Interviewer: The target is a DUF6916 domain-containing protein from Burkholderiaceae: MLSIPTHAELLEAIGQRFAFGTADGQTVDTVLVHAPSGIPMNERFVCYSATFELPAGVHLPQAVYRIGSPSGRAWDLLATPTRPTDDGRATLTVVVHSHADELANAAGSRNIT

The starting nanobody, numbered sequentially along the chain, is: EVQLVESGGRLVRTGGSLRLSCAASGFTFSEYAFGWFRQAPGKEREVVAAIGPGGKSTTHASFVKGRFTISRDNAKNTVYLQMNSLKPEDTAVYYCAASARWHGYRTEGWSYWGQGTQVTVSS

Co-folded model of the target and the binder:
């Protein structure tokens, strides 16, 4: 079973490459560019997001992707296209809004978008 | 209020070393990326180096190739640029910049800027 990424590990990995695996078996290298905190629904939840910049000329649709981190961890997460960068590169954003207990458990993960 | 204050610029001779500091306040330092930029008279401002919030992601411009190293100390809210093997071509005003987003070696999109510190390298 796959976990969700922690906010701390996303912040530490800003600027590093993440591999997005598609359902048809292709892999796209991305760069994690932003991981802002969000507002959770209550104290038992956490909310944060991760925005990934795609290579020039590359576009990917909303889908569940297998996202591999530079540390060798991987997750299956829903990613949604968001506003392109100022130089026109496409972006994908993953939102995590999860019960704090799921972050503590290595066996489970869930994407709430 | 956000402030970025550079210090450490001075006159040094060719081959010398210098460390610049950028003290930051007014935001959550550990969530921001930082960059060092320079601008020589009559030239466009250019990126020298950038560092991500975690300190693990760095870029350096090709013209500094191992001579300059960006670093950060999140406990002191300070970013550094270690400059070794200085050349007269490194003479410029050096600026610290900050952004919540990672820009790598791009010059656009940085949110906050310091006033600069002058580095002069004599022959």
């Amino acid at each position: 079973m796959l976990s969700i990424p922690t906010h701390a590990e996303l912040l530490e990995a800003i600027g590093q490459r993440f591999a997005f695996g598609t359902a048809d078996g292709q892999t796209v290298d991305t760069v994690l560019v932003h991981a802002p905190s969000g507002i959770p629904m209550n104290e038992r939840f956490v909310c944060y997001s991760a925005t990934f910049e795609l290579p020039a000329g590359v576009h990917l649709p909303q889908a569940v992707y297998r996202i591999g981190s530079p540390s060798g961890r991987a997750w299956d997460l829903l990613a949604t296209p968001t506003r392109p960068t100022d130089d026109g590169r496409a972006t994908l954003t993953v939102v995590v809004h999860s019960h704090a207990d799921e972050l503590a458990n290595a066996a489970g993960s869930r994407n709430i978008t | 209020e956000v402030q970025l204050v550079e210090s450490g610029g001075r006159l040094v001779r060719t081959g010398g070393s210098l460390r610049l500091s950028c003290a930051a306040s007014g935001f959550t330092f550990s969530e921001y990326a930082f960059g060092w930029f320079r601008q020589a008279p009559g030239k466009e401002r250019e990126v020298v180096a950038a560092i991500g919030p975690g300190g693990k992601s760095t870029t350096h411009a090709s013209f500094v190739k191992g001579r300059f190293t960006i670093s950060r100390d999140n406990a002191k809210n300070t970013v550094y640029l270690q400059m070794n093997s200085l050349k007269p071509e490194d003479t410029a005003v050096y600026y610290c910049a900050a952004s919540a987003r990672w820009h790598g070696y791009r010059t656009e999109g940085w949110s906050y800027w310091g006033q600069g510190t002058q580095v002069t390298v004599s022959s």

Designer: Every structure and every change in binding here is a computer prediction, with nothing measured.

Interviewer: The first trial is S57A, in the binder's CDR2. The serine hydrogen-bonds to the backbone of target I14 and rests against G15. How does the variant compare with the starting design in affinity?

Designer: It is predicted to outperform it. Alanine gives up the hydrogen bond but stays against target G15, and binder R101 gains a hydrogen bond to target H34. A small nonpolar group may suit this close approach to the backbone better than a hydroxyl. The variant becomes the template, the design on which further edits are made.

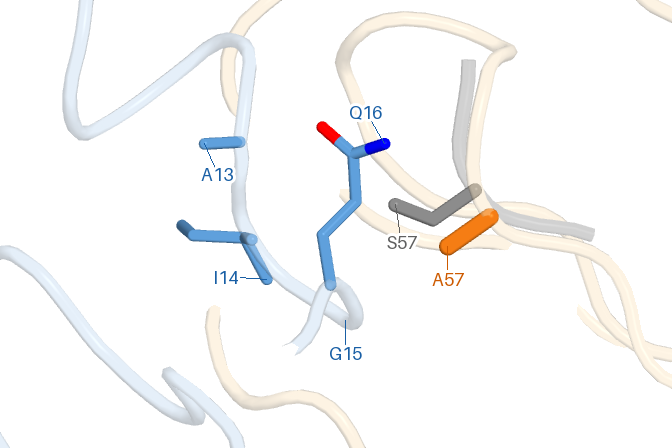
S57A beside target A13, I14, G15 and Q16, with the old side chain gray, the new one orange and target residues blue. Each close-up shows one of several predicted models, with close polar atoms joined by dashes; the text goes by what most predictions agree on, which may be fewer bonds.

Interviewer: In CDR3, R101 lies against target H34 and hydrogen-bonds to it. W102 contacts target G15 and V33, with a backbone-to-backbone hydrogen bond to V33. Does R101Y/W102Y weaken or strengthen the association?

Designer: It weakens it greatly in the prediction, and the binder has no reliable placement. Two neighboring contact residues change together, so this trial cannot say which edit is responsible.

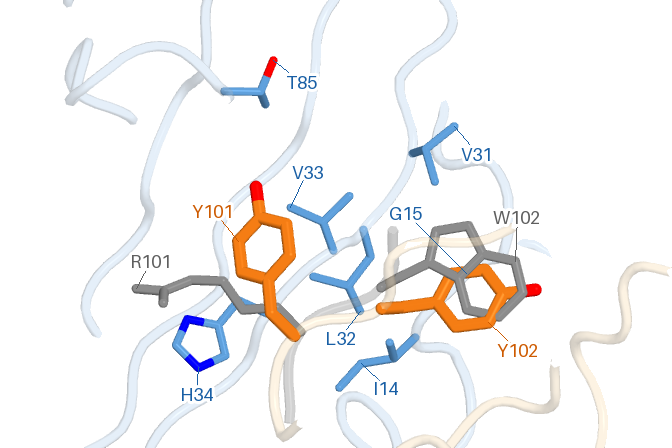
R101Y/W102Y with target I14, G15, V33, H34 and nearby residues.

Interviewer: G52I/R101L changes a CDR2 glycine that grazes target I14, along with the arginine on target H34. Tell me plainly whether it helps or harms binding.

Designer: It harms predicted binding severely, leaving no dependable arrangement to inspect. A branched side chain may not fit where the glycine sits, but its effect cannot be separated from that of R101L.

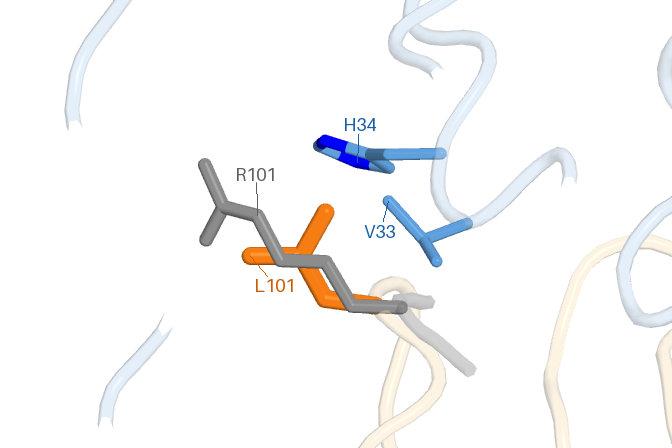
R101L near target V33 and H34, with the variant laid onto the earlier design's pose.

Interviewer: K56, in CDR2, lies along target E12 and Q16 and forms a salt bridge with E12. Does K56S make this a weaker binder?

Designer: Yes, it is computed to be far weaker, with no settled position on the target. Serine is short and neutral, so the likely cost is both the charge pairing and the contact made by lysine's long chain.

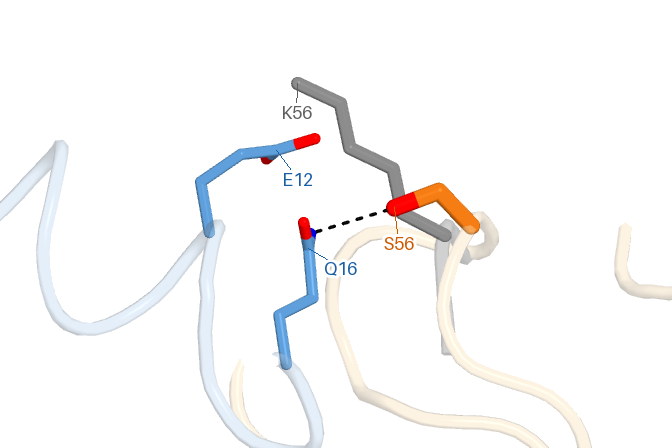
K56S with target E12 and Q16.

Interviewer: In CDR1, E31 leans on target L11. What's E31V likely to do to binding?

Designer: Likely nothing, as the prediction is about the same. Valine also sits against target L11. A nonpolar partner might seem better for leucine, but this contact appears to accept either side chain. The template keeps E31.

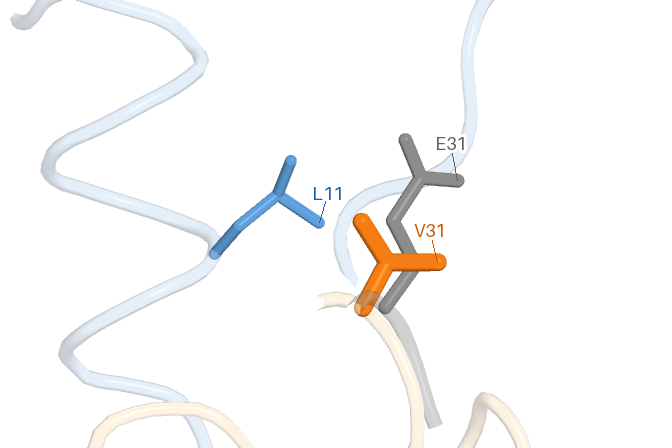
E31V next to target L11.

Interviewer: The ring of P53, in CDR2, rests on target I14. Give a verdict on P53L: tighter, looser or the same?

Designer: Much looser, by prediction, and the binder's placement becomes uncertain. Leucine is also nonpolar, so hydrophobicity seems insufficient. Proline's compact shape, or its restraint on the loop backbone, probably matters.

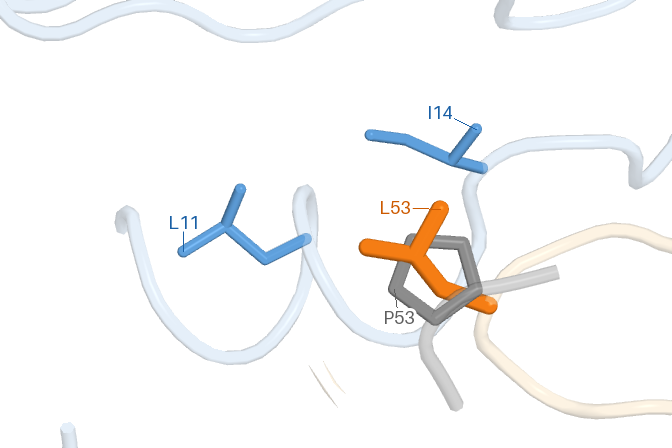
P53L with target L11 and I14.

Interviewer: R101I replaces just the CDR3 arginine that touches and hydrogen-bonds to target H34. How does its affinity compare with the template's?

Designer: The predictions match closely. Isoleucine keeps the contact with target H34 without the hydrogen bond, suggesting that neither that bond nor the positive charge is essential. This points suspicion at G52I in the earlier pair, though leucine and isoleucine need not behave alike. R101 stays.

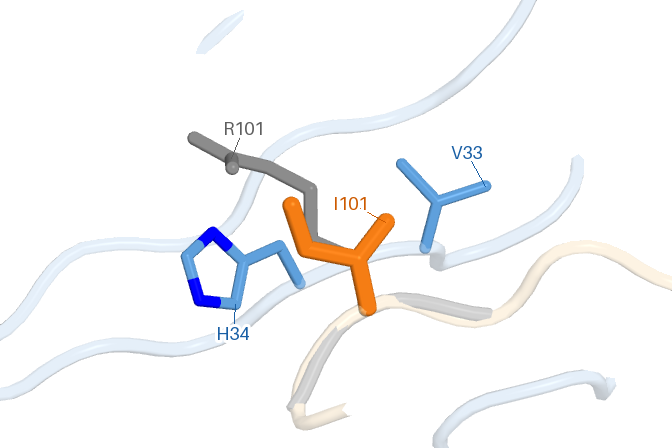
R101I beside target V33 and H34.

Interviewer: G109, in CDR3, only brushes target D86. Does G109K weaken or strengthen the association?

Designer: It sharply weakens the modelled association, and no trustworthy pose emerges. Lysine could in principle pair with aspartate, but any such gain may be outweighed by crowding or by the loss of glycine's backbone freedom.

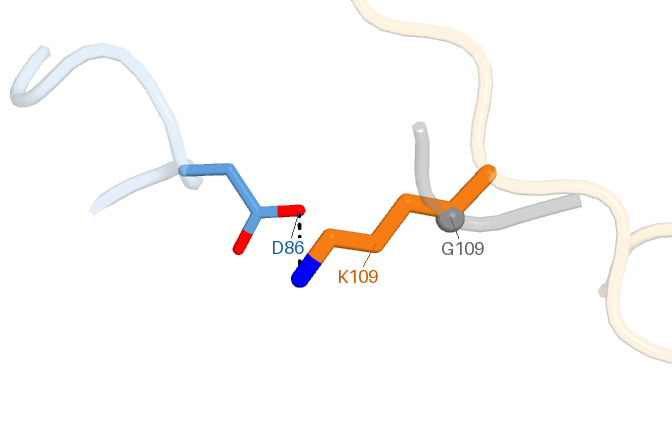
G109K near target D86.

Interviewer: G109D puts the opposite charge on that same glycine at the edge of target D86. Does it help or harm?

Designer: It harms predicted binding badly too, again without a clear placement. Repulsion from target D86 could contribute, but it would not explain the lysine result. A need for glycine's small size or flexibility fits both.

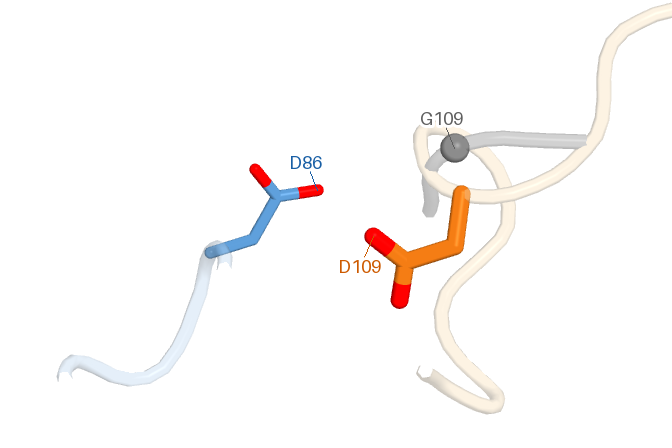
G109D near target D86, with the variant laid onto the earlier design's pose.

Interviewer: Next door in CDR3, E108 also makes glancing contact with target D86. Does E108R make the binder weaker?

Designer: No, it is predicted to be stronger, and E108R joins the template. The arginine makes no consistent target contact, so direct contacts don't explain the gain. One possibility is that replacing a negative charge with a positive one suits the neighborhood of target D86 and D87.

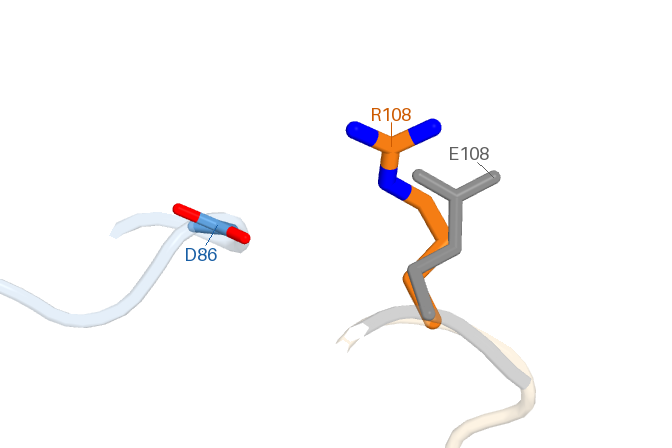
E108R with target D86.

Interviewer: W102Y now comes alone. This CDR3 tryptophan covers target G15 and V33, and its backbone bonds to that of V33. What's the edit likely to do?

Designer: Likely diminish binding a great deal, according to the prediction, which cannot place the binder with confidence. Tyrosine has the same backbone groups, so the larger indole ring is probably what seats this part of the loop. This edit could by itself account for the R101Y/W102Y result.

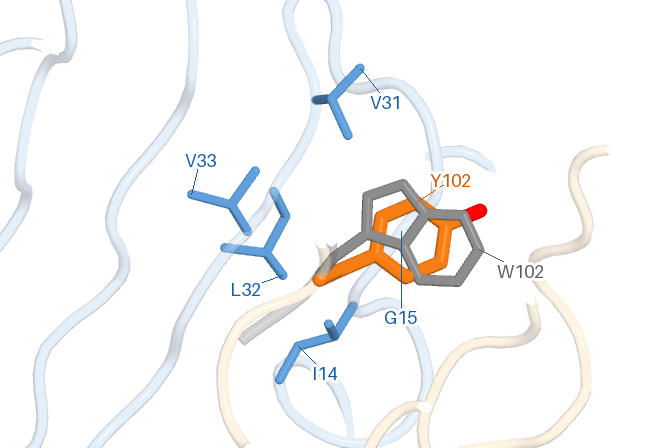
W102Y with target I14, G15, V31, L32 and V33.

Interviewer: A100E/Y105L changes two CDR3 residues. A100 lightly touches target I14, V33 and H34, while Y105 has no lasting target contact. Tighter, looser or the same?

Designer: Tighter in the prediction, and both edits enter the template. E100 skims the same residues as alanine, L105 still has no steady partner, and binder K56 loses its contact with target Q16. The contacts don't explain the improvement, and neither edit can take the credit alone.

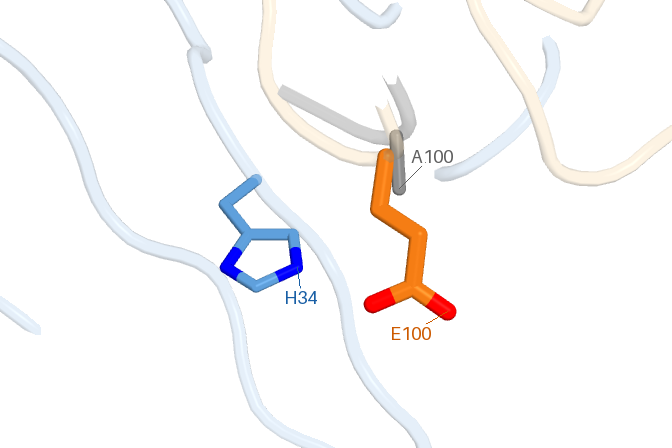
A100E beside target H34.

Interviewer: R106, in CDR3, forms salt bridges with target E53 and D87, although it lies close to the like charge of target R89. How does R106Y compare with the template?

Designer: Its predicted affinity falls far short. Tyrosine lies against target D86 and D87, but both salt bridges are gone. An aromatic ring seems a poor substitute for a positive charge among these acidic residues.

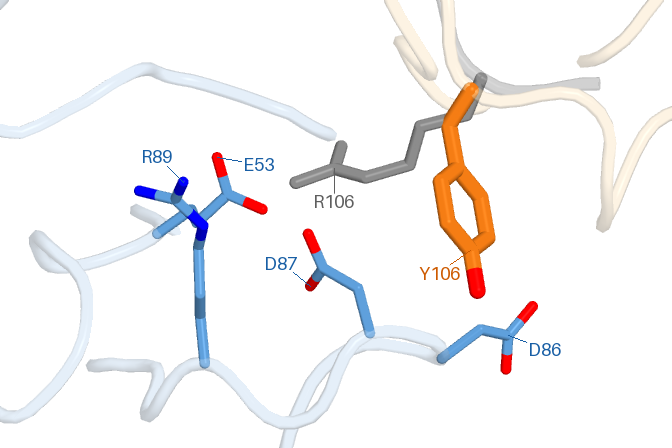
R106Y with target E53, D86, D87 and R89.

Interviewer: R106N swaps that same arginine, bridging target E53 and D87, for a small polar residue. Does it weaken or strengthen the association?

Designer: It weakens the computed association, though the drop is less severe than with tyrosine. Asparagine only just reaches target D87. It can donate hydrogen bonds, but presumably lacks the length and charge to engage both acids.

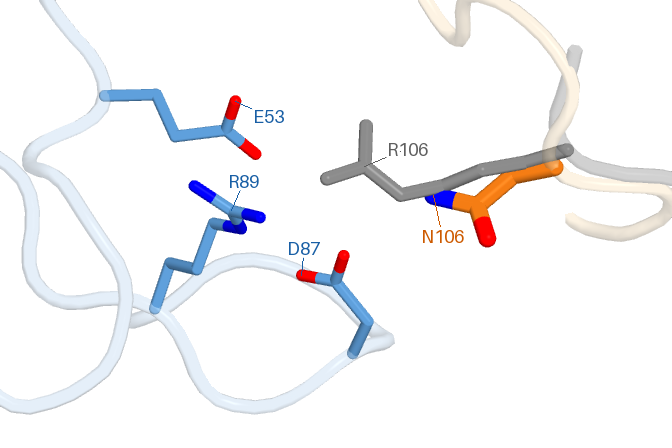
R106N with target E53, D87 and R89.

Interviewer: R106M/R108S replaces the arginine paired with target E53 and D87, plus the one that grazes target D86 in this template. Does it help or harm?

Designer: It is expected to harm binding greatly. Methionine rests on target D87 with no salt bridge, and serine remains at the fringe of D86. R108S may share the blame, but every replacement of R106 so far fits a need for positive charge there.

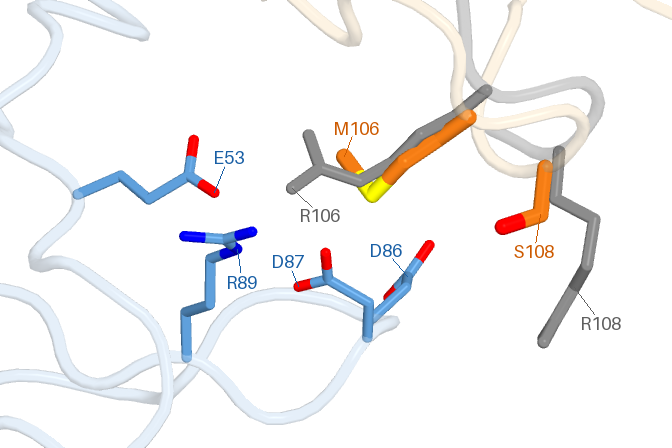
R106M/R108S with target E53, D86, D87 and R89.

Interviewer: Binder A57 sits on target G15, and binder R101 contacts and hydrogen-bonds to target H34. Does A57G/R101Y make a weaker binder?

Designer: Yes, weaker as modelled. Glycine only skims target I14, G15 and Q16, while tyrosine lies against target V33 and H34 without the hydrogen bond. Since R101I drops that bond at no apparent cost, the missing methyl group or tyrosine's bulk is a likelier cause, but the pair leaves this open.

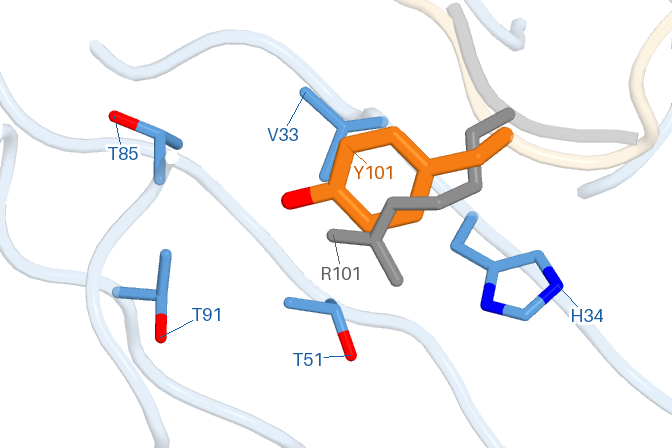
R101Y with target V33, H34, T51, T85 and T91.

Interviewer: A57Y/E100H changes the alanine on target G15 and the glutamate that brushes target I14, V33 and H34. What's it likely to do?

Designer: Likely diminish binding, and the predicted loss is large. Yet tyrosine contacts target G15 and Q16, and histidine settles against target H34. Binder E31 also gains a hydrogen bond to target S37, and binder W102 meets target I14. These added contacts don't explain the loss. Tyrosine may be too bulky so near the target backbone, or the glutamate may be missed.

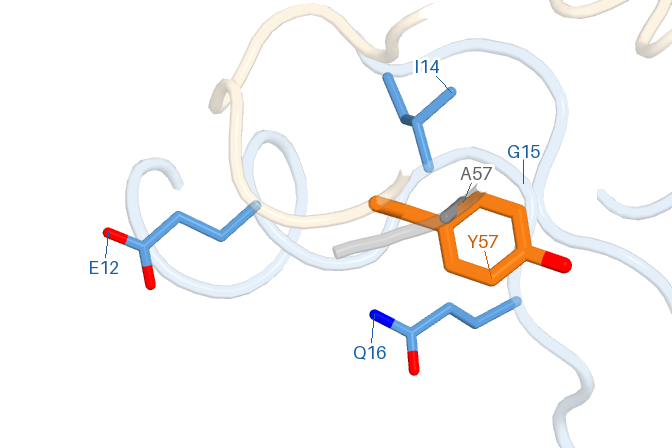
A57Y with target E12, I14, G15 and Q16.

Interviewer: P53F puts an aromatic ring in place of the CDR2 proline on target I14. What's the verdict: tighter, looser or the same?

Designer: Far looser, by prediction. Phenylalanine reaches both L11 and I14 on the target, but binder K56 loses its salt bridge to target E12. Together with P53L, this suggests that proline holds CDR2 in a shape that lets K56 reach its partner.

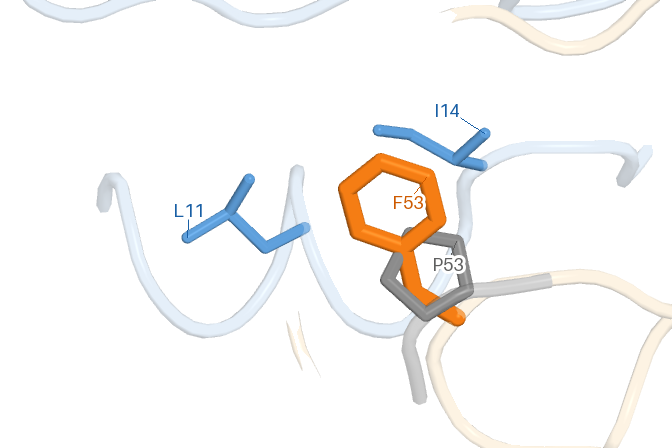
P53F with target L11 and I14.

Interviewer: Which design comes out best overall?

Designer: The one carrying S57A/A100E/Y105L/E108R. Its predicted binding is far better than the starting design's, with moderate confidence in the modelled interface. Its sequence is: EVQLVESGGRLVRTGGSLRLSCAASGFTFSEYAFGWFRQAPGKEREVVAAIGPGGKATTHASFVKGRFTISRDNAKNTVYLQMNSLKPEDTAVYYCAASERWHGLRTRGWSYWGQGTQVTVSS

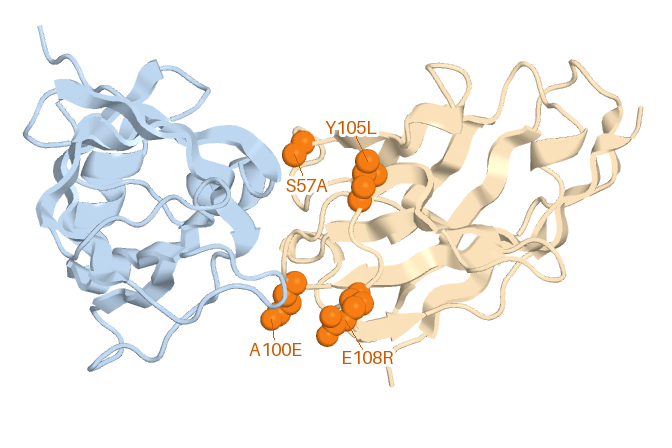
The whole final complex, with the target pale blue, the binder pale orange and side chains that differ from the start as orange spheres.

Interviewer: What does this target want from a binder?

Designer: The predictions favor an interface carried by CDR2 and CDR3. In CDR2, that means proline at 53 against target I14, lysine at 56 paired with target E12, and a small alanine at 57 against target G15.

In CDR3, they favor tryptophan at 102 over target G15 and V33, with its backbone bonded to the V33 strand, and arginine at 106 bridging target E53 and D87. Position 101 accepts arginine or isoleucine against target H34. Arginine is preferred to glutamate at 108, and E100 with L105 is favored as a pair, though contacts explain neither preference.

They argue against larger hydrophobic residues at 53, a smaller ring at 102, removing the positive charge at 56 or 106, and putting either charge in place of the binder's G109. Extra contact is no guarantee of better predicted binding, especially when it costs a salt bridge.